The site on this target, a DUF1795 domain-containing protein from Micromonosporaceae, poses a mixed chemical problem. Small and medium-sized nonpolar side chains run along a helix and into the loop that follows it, with charged and polar groups close on either side. A binder has to cover the nonpolar strip without burying those groups unpartnered. Here the binder is an 83-residue helical minibinder that meets the site with its third and fourth helices.

Target sequence: MCKRTDLRPLAELSLTVARTDPKPPLGQPGAACLFEMRTKDGHEANLRVEAATPASEQEARLLYRATAQVTVMTPAGVITGVGDEAEAYTRRSEPGFKYAEYMVRARTGNLVMKVWLAVGGASYAATETLAPKALTLLKATQAAVPTV

Starting binder sequence: MSREELEEAKRIAKEVAEYLAEGKIEKAKEKLLELLKKLEKFFPAVAQYMMEAIENAEDEDLAEILAKSIGSIDDILDEEAAQ

Predicted structure:
């Protein structure tokens, strides 16, 4: 996942990658990566891209449902036109700076994906700024992962 | 999944829910992980994902994650029982 993720959709945010960290996937077979980043002003930013391809669409539907059950982020709506099903989530927090998070989870056949984008700053990054970038990353990465 | 395995799973799920209702969060976690290990041979991706998420949950989020997870498992077991 770390080598497959095209970071160009994030270019307008002027993020610098400080660390690239392979992570355990959503399930097997699968892949995940965490990109630890910094904004131009030195605030924390993060991107996590995750994918899994369970052996069947039935198991993928169950896994997709599970990705909603283990998050504490606030549902932000169903997304149409992204995979067979997709839903967005947001969260805002203040761990010493304004931290805005956007997450999308999606299923296409037996492929389950999750993209989490978080940006720190002196003010909260707008959801309208984060959402298109997370969706573009998800769609680009979806094409790179085999399906059953 | 045998009827005996399904009945055992539902019994453990009920114990998890009871621990959560009593505010015994760490006992609920331990029991839910036990249940997920039993379910892994039937739902390997779901069980593995939930176990990792529960193991890595922040302390302030754990109770909510456990409650949501057991609800999802109850739904899975009910669907399995209807077959």
């Amino acid at each position: 996942m770390c080598k497959r993720t095209d970071l160009r959709p994030l270019a307008e945010l002027s993020l610098t990658v400080a660390r690239t960290d392979p992570k355990p996937p959503l399930g097997q077979p699968g892949a995940a990566c965490l990109f630890e980043m910094r904004t131009k002003d030195g605030h924390e930013a993060n991107l996590r891209v995750e994918a899994a391809t369970p052996a069947s669409e039935q198991e993928a539907r169950l896994l997709y449902r599970a990705t909603a059950q283990v998050t504490v982020m606030t549902p932000a709506g169903v997304i149409t036109g992204v995979g067979d099903e997709a839903e967005a989530y947001t969260r805002r927090s203040e761990p010493g700076f304004k931290y805005a998070e956007y997450m999308v989870r999606a299923r296409t056949g037996n492929l389950v994906m999750k993209v989490w984008l978080a940006v720190g700053g002196a003010s909260y990054a707008a959801t309208e700024t984060l959402a298109p970038k997370a969706l573009t990353l998800l769609k680009a990465t979806q094409a790179a992962v085999p399906t059953v | 999944m045998s009827r005996e395995e399904l009945e055992e799973a539902k019994r453990i799920a009920k114990e998890v829910a009871e621990y959560l209702a009593e505010g015994k969060i760490e006992k609920a976690k331990e029991k839910l992980l036990e249940l997920l290990k039993k379910l892994e041979k039937f739902f390997p991706a779901v069980a593995q994902y939930m176990m990792e998420a529960i193991e890595n949950a922040e302390d302030e989020d754990l109770a909510e994650i456990l409650a949501k997870s057991i609800g999802s498992i109850d739904d899975i077991l009910d669907e399995e029982a209807a077959q």

Each effect comes from comparing predicted interfaces, so structures and outcomes alike are computed, not measured. Every design is made from, and judged against, the best one so far, called the parent.

## Design 1: A45R

Binder Ala45, early in helix 3, sits against target Pro54 and Glu59, and its backbone hydrogen-bonds to Glu59. Engineered into the parent, the A45R mutation is predicted to loosen binding greatly. No reliable bound arrangement emerges. Arginine could in principle pair with Glu59, but it is probably too large for this close approach.

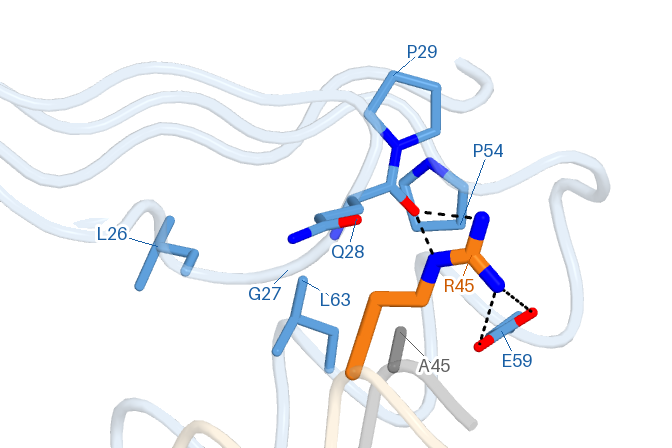
A45R near target Pro54, Glu59 and Leu63, with the old side chain gray, the new one orange and target residues blue. Only one of the repeated predictions is pictured each time, with dashes for its possible hydrogen bonds; the discussion ignores those that don't recur across predictions.

## Design 2: E64Y

Binder Glu64, in helix 4, rests against target Val72. Introducing E64Y keeps predicted affinity about level, and the parent stays. Tyrosine also reaches Val72, while a few contacts elsewhere lapse, including the hydrogen bond from binder Lys68 to the backbone of target Thr71. The ring apparently offers no net advantage over glutamate.

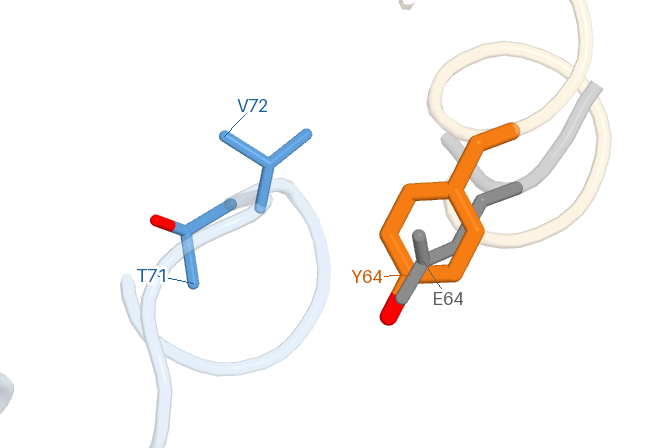
E64Y beside target Thr71 and Val72.

## Design 3: A53W and D75M

Binder Ala53, in helix 3, touches target Val70, and binder Asp75, in helix 4, only grazes target Arg65. The short version for this pair: likely much worse binding. The complex cannot be modelled with confidence. Tryptophan may be too bulky for the space alanine occupies, but its effect cannot be separated from the loss of the aspartate.

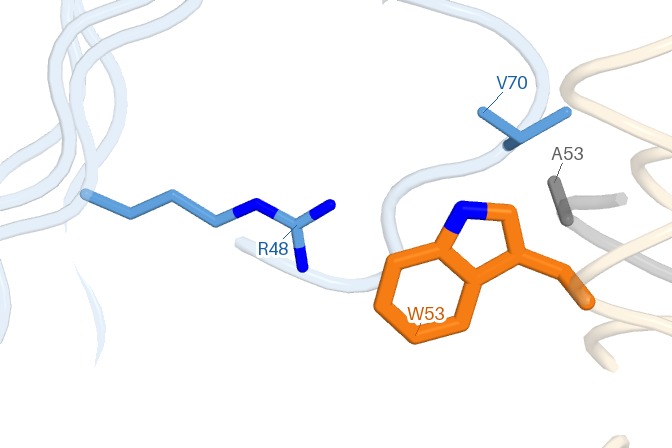
A53W, laid onto the parent's pose, with target Arg48 and Val70.

## Design 4: E64A and E79I

These mutations replace two acids in binder helix 4: Glu64, which contacts target Val72, and Glu79, which forms a salt bridge with target Arg65. Engineered into the parent, they loosen predicted binding, and the binder's placement becomes uncertain. Alanine has less reach and isoleucine cannot form a salt bridge, so either could contribute.

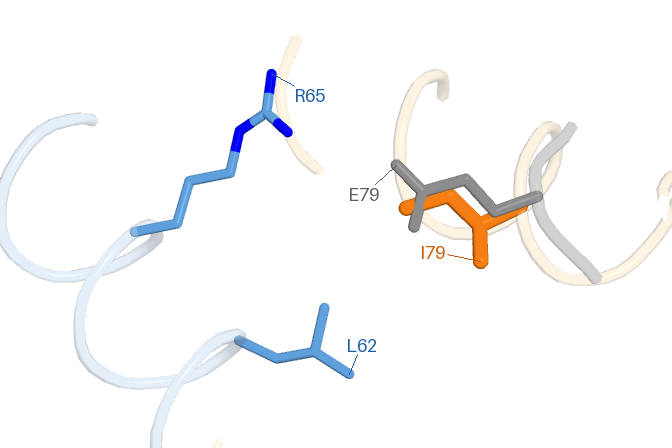
E79I near target Leu62 and Arg65.

## Design 5: P44V

Binder Pro44 begins helix 3 and lies against target Glu59. Introducing P44V leaves the computed affinity essentially unchanged, and the mutation is not retained. Valine scarcely reaches Glu59, while binder Ala45 gains a contact with target Leu63. The proline ring therefore seems dispensable.

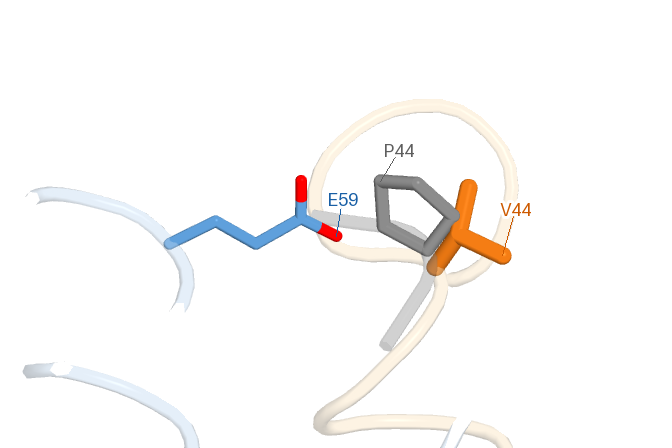
P44V next to target Glu59.

## Design 6: Y49S and S72A

Binder Tyr49, in helix 3, lies among target Leu26, Leu63, Ala66, Thr67 and Val70 and hydrogen-bonds to target Lys114. Binder Ser72, in helix 4, touches target Gln69. In short, these mutations likely make binding much worse. No dependable docking is found. Removing a ring that fills a largely nonpolar pocket is a plausible cause, although this design does not isolate it.

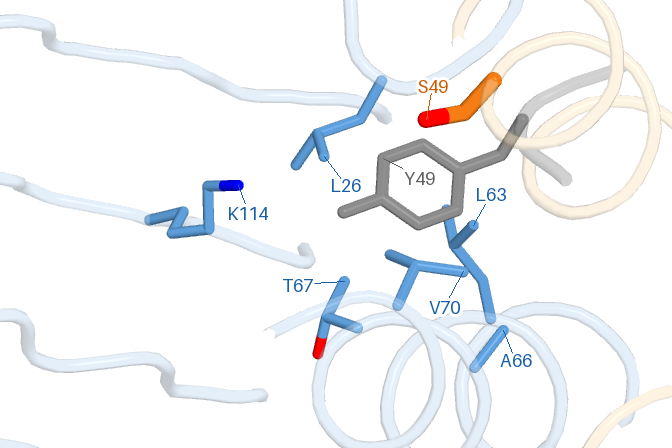
Y49S, laid onto the parent's pose, among target Leu26, Leu63, Ala66, Thr67, Val70 and Lys114.

## Design 7: A45S

The parent still has Ala45 against target Pro54 and Glu59. Engineered into it, the A45S mutation is expected to preserve binding, and it is not adopted. Serine keeps the backbone bond to Glu59, adds hydrogen bonds to Glu59 and the backbone of target Gln28, and touches target Leu63. Contact with Pro54 lapses, as does that of binder Ile76 with target Leu62. The new bonds may merely repay the cost of stripping water from the hydroxyl. Together with A45R, this suggests that small size is what matters here.

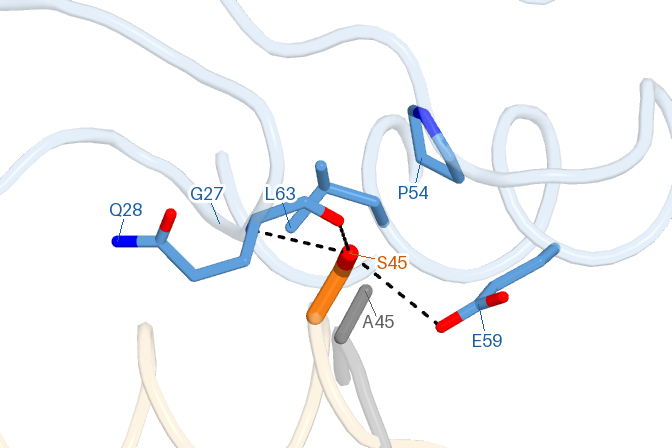
A45S with target Gln28, Pro54, Glu59 and Leu63.

## Design 8: E30K

Binder Glu30, in helix 2, makes no lasting contact with the target. Introducing E30K keeps predicted affinity about the same, so the parent is unchanged. Lysine makes no steady contact either, and the charge reversal is presumably too remote to matter.

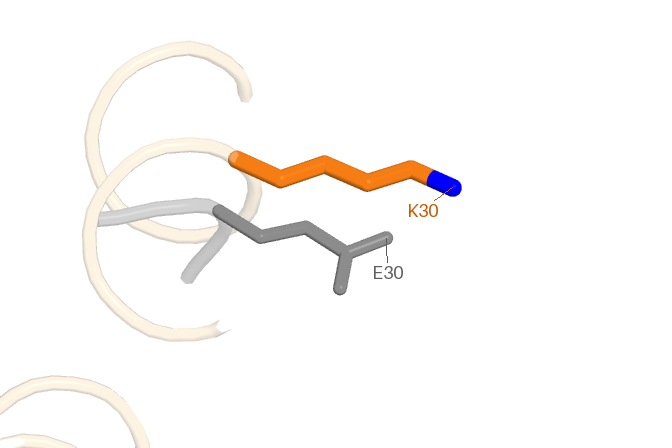
E30K, with no target residue close enough to be drawn.

## Design 9: I70V

Binder Ile70 lies in helix 4 but does not steadily touch the target. The short version for I70V: likely better binding. This design becomes the parent. The valine is also out of contact, so the interface does not explain the gain. A side chain shorter by one carbon might let the binder's helices settle differently.

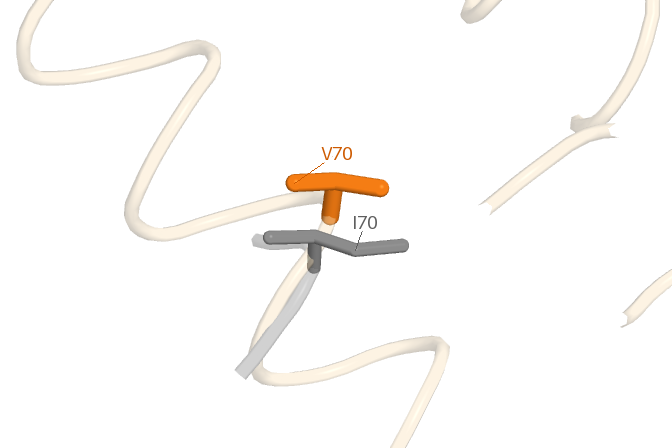
I70V, with no target residue within drawing range.

## Design 10: S72A

This mutation, now on its own, removes the hydroxyl of binder Ser72, which touches target Gln69. Engineered into the parent, S72A loosens modelled binding. Alanine still touches Gln69, so the contacts show no clear cause, though a hydroxyl may suit the neighboring amide better. The penalty is smaller than in design 6, which suggests that Y49S contributed there, allowing for the different parent.

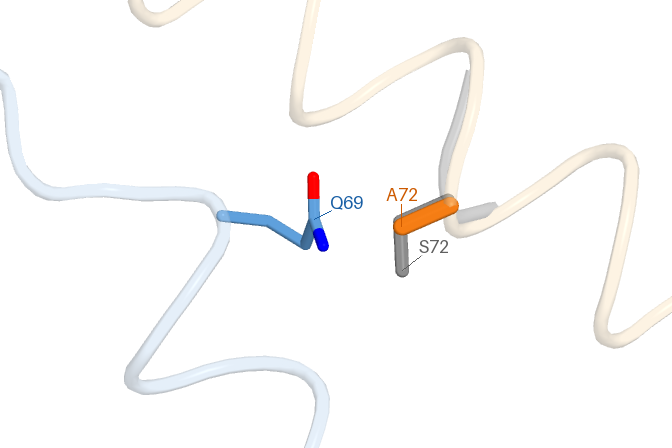
S72A against target Gln69.

## Design 11: E30K and M50I

Binder Glu30 is away from the interface, while binder Met50, in helix 3, contacts target Ala66. Introducing E30K and M50I raises predicted affinity greatly, and both are carried forward.

Ile50 contacts target Val70 instead of Ala66. Along binder helix 4, Ile65 now reaches target Thr71, and Ser72 and Asp75 both hydrogen-bond to target Gln69. Some contacts lapse: binder Ala53 with target Val70, binder Lys68 with target Gln69, and binder Ile76 with target Leu62. Since E30K alone was neutral in an earlier parent, M50I is the likelier source of the gain. Its compact, branched side chain may seat both helices more favorably than flexible methionine.

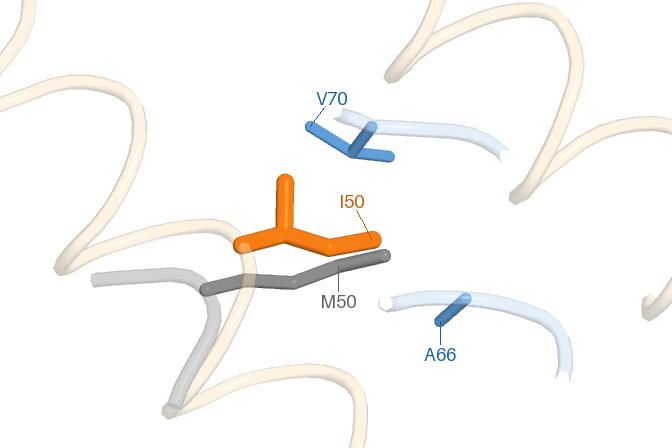
M50I beside target Ala66 and Val70.

## Design 12: E64Y

Binder Glu64 still rests against target Val72 in the new parent. The short version for E64Y here: likely no change, and the parent stays. As in design 2, tyrosine keeps the Val72 contact while binder Lys68 loses its bond to the backbone of target Thr71. The position evidently tolerates a large uncharged residue in both backgrounds.

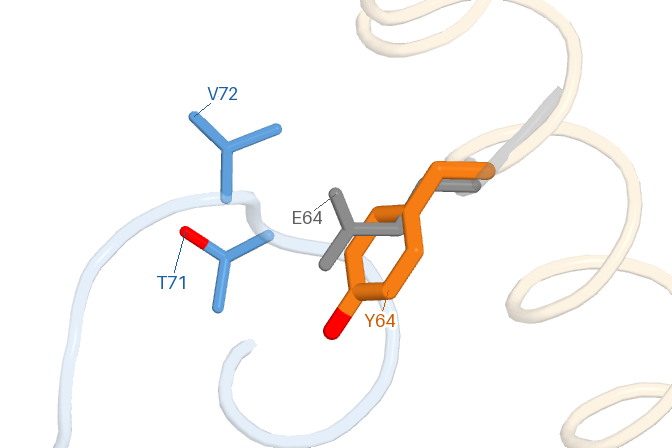
E64Y in the current parent, with target Thr71 and Val72.

## Design 13: S69V and E79Y

In binder helix 4, Ser69 just brushes target Val70 and Glu79 pairs with target Arg65. Engineered into the parent, S69V and E79Y are predicted to loosen binding sharply. Val69 remains marginal to the interface, and Tyr79 trades the salt bridge for contact with target Gln58. Binder Ile50 shifts from target Val70 to Ala66, and binder Asp61 loses a salt bridge with target Arg91. The binder appears to be reseated, but neither mutation can be singled out.

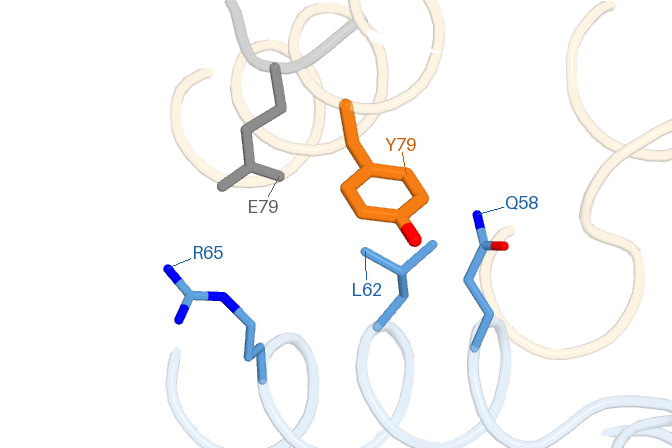
E79Y with target Gln58, Leu62 and Arg65.

## Design 14: E64G

This mutation removes the side chain of binder Glu64, which covers target Val72. Introducing E64G greatly lowers the computed affinity. Glycine makes no steady contact, and neighboring binder Ile65 comes away from target Val70 and Thr71. Because tyrosine is tolerated, the lost charge is an unlikely explanation. Lost coverage of Val72 and glycine's tendency to destabilize helices are more plausible.

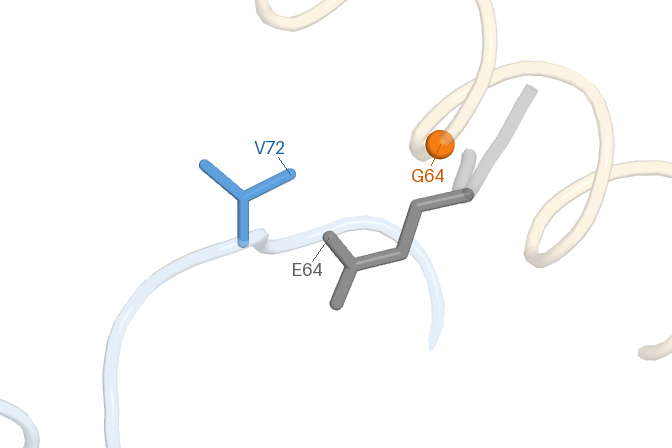
E64G opposite target Val72.

## Design 15: E79A

Here the salt-bridge partner of target Arg65, binder Glu79, is changed alone. In short, E79A likely makes binding worse. Alanine does not engage the target, and binder Ala45 loses contact with target Leu63. The ion pair probably helps hold this end of helix 4, and its loss may account for part of the penalties in designs 4 and 13.

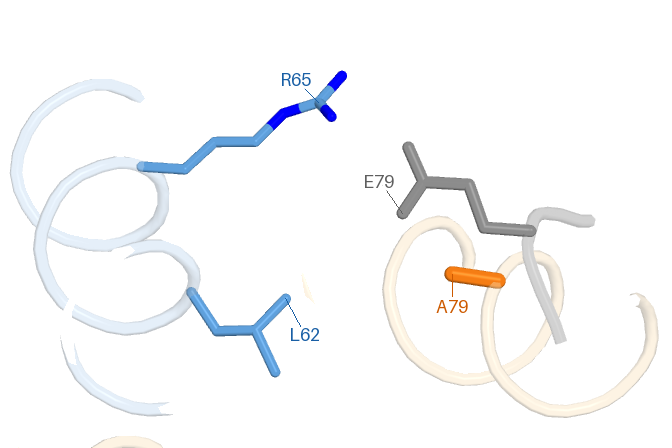
E79A near target Leu62 and Arg65.

## Design 16: S72T

In this parent, binder Ser72 both touches and hydrogen-bonds to target Gln69. Engineered into it, the S72T mutation loosens predicted binding substantially. Threonine keeps the bond and also reaches target Ala66, but binder Asp75 loses its bond to Gln69, and binder Ile65 leaves target Val70 and Thr71. The extra methyl probably nudges helix 4 out of place. With S72A, this points to a need for a hydroxyl without added bulk.

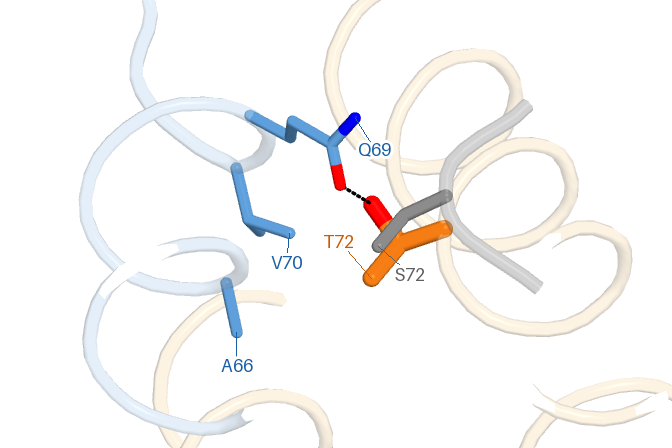
S72T with target Ala66, Gln69 and Val70.

## Design 17: E64R and K68F

Binder Glu64 contacts target Val72, and binder Lys68, one helical turn along, hydrogen-bonds to the backbone of target Thr71. Introducing E64R and K68F lowers the expected affinity by a wide margin. Arg64 still touches Val72, whereas Phe68 lies against target Gln69 and cannot supply the hydrogen bond. Binder Ile50 loses target Val70, and the salt bridge from binder Asp61 to target Arg91 breaks. The missing Lys68 bond is unlikely to be the whole cause, since E64Y loses it at no net cost. The ring's bulk or the charge reversal could each disturb the fit.

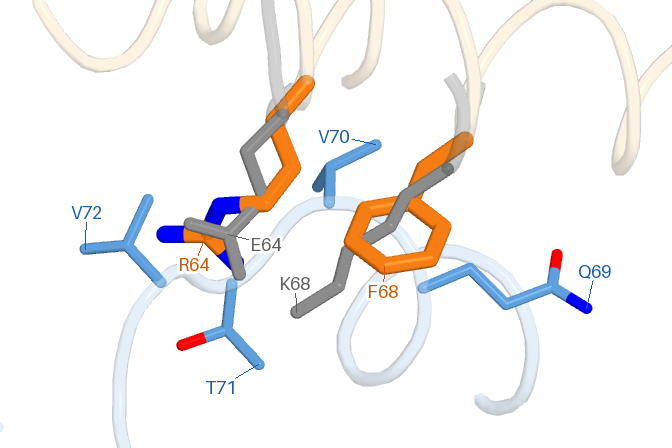
K68F and E64R along target Gln69, Val70, Thr71 and Val72.

## Design 18: I50L

Binder Ile50 sits against target Val70, and leucine is its isomer, branched one carbon farther from the backbone. The short version for I50L: likely much worse binding. Leucine makes only glancing contact with target Ala66 and Val70, and binder Ile65 again loses target Val70 and Thr71. Methionine, leucine and isoleucine are all nonpolar, so the preference for isoleucine probably reflects shape.

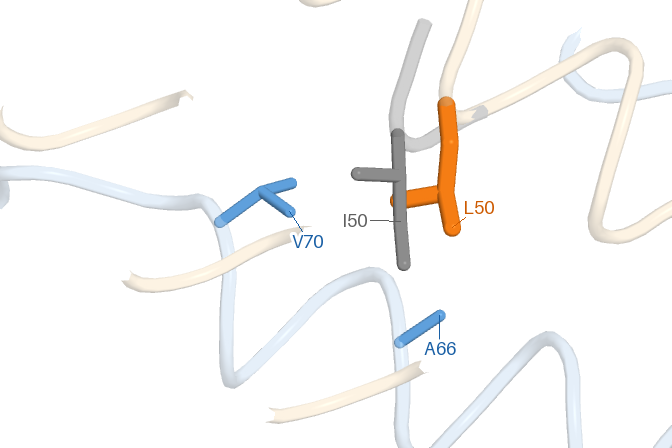
I50L facing target Ala66 and Val70.

## Design 19: E58R

Binder Glu58, in the loop between helices 3 and 4, has no persistent target contact. Engineered into the parent, the E58R mutation is predicted to tighten binding, and it is retained. Arginine reaches the target's strands, where it hydrogen-bonds to Ser93 and lies against Tyr99. It also comes close to the like charge of target Arg91. The new contacts apparently outweigh that repulsion, perhaps helped by binder Asp61, which pairs with Arg91.

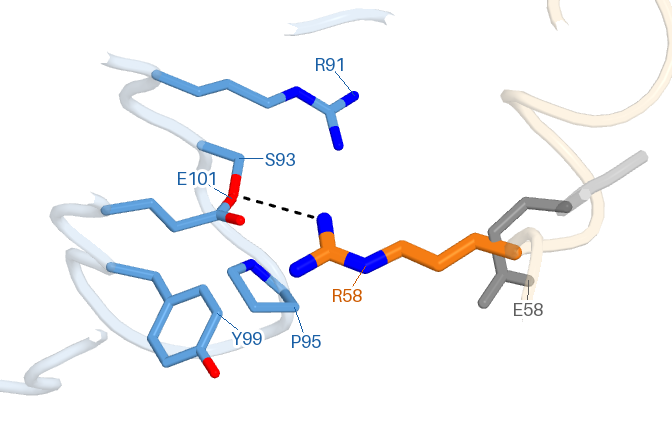
E58R with target Arg91, Ser93, Pro95, Tyr99 and Glu101.

## The resulting binder

The best design overall is design 19, which carries E30K, M50I, E58R and I70V. Its interface is modelled with confidence, and it is predicted to bind far better than the starting binder.

Final binder sequence: MSREELEEAKRIAKEVAEYLAEGKIEKAKKKLLELLKKLEKFFPAVAQYIMEAIENARDEDLAEILAKSVGSIDDILDEEAAQ

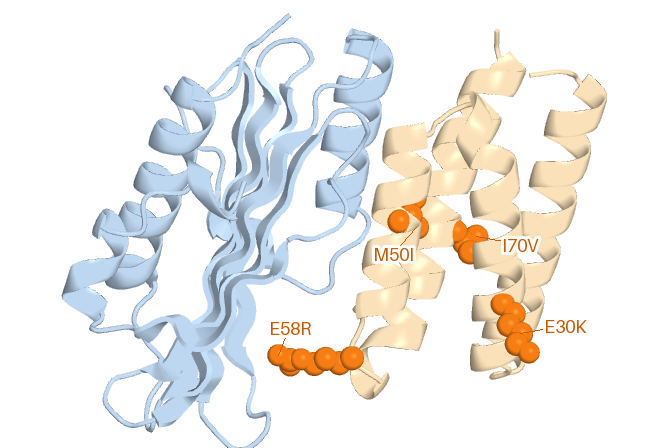
The final complex, with the target pale blue, the binder pale orange and the side chains that differ from the start as orange spheres.

## What the target wants

The predictions favor a closely fitted nonpolar center. On binder helix 3, Tyr49 lies among target Leu26, Leu63, Ala66 and Thr67 and bonds to Lys114, although it is never varied alone. Binder position 50 favors isoleucine against target Val70 over methionine or leucine, and position 45 favors a small residue, alanine or serine, beside target Glu59. Binder Phe43 and Val46, which cover target Leu62, and binder Ile65, which spans target Val70 to Val72, belong to the modelled interface but are untested.

Around this center, the predictions favor well-placed polar partners. On the binder, these are serine at 72 for target Gln69, glutamate at 79 for target Arg65, and arginine at 58 for target Ser93 and Tyr99. Binder position 64 accepts glutamate or tyrosine over target Val72. Away from the interface, valine is preferred to isoleucine at binder position 70, for reasons the contacts do not reveal.

The changes to avoid in the binder are arginine at 45, leucine at 50, glycine at 64, alanine or threonine at 72, and loss of the acid at 79. Large aromatics at 53 and 68 are suspect, though each is seen only alongside another mutation. Throughout, a new contact is a poor guide on its own, because the predictions favor side chains that fit without displacing their neighbors.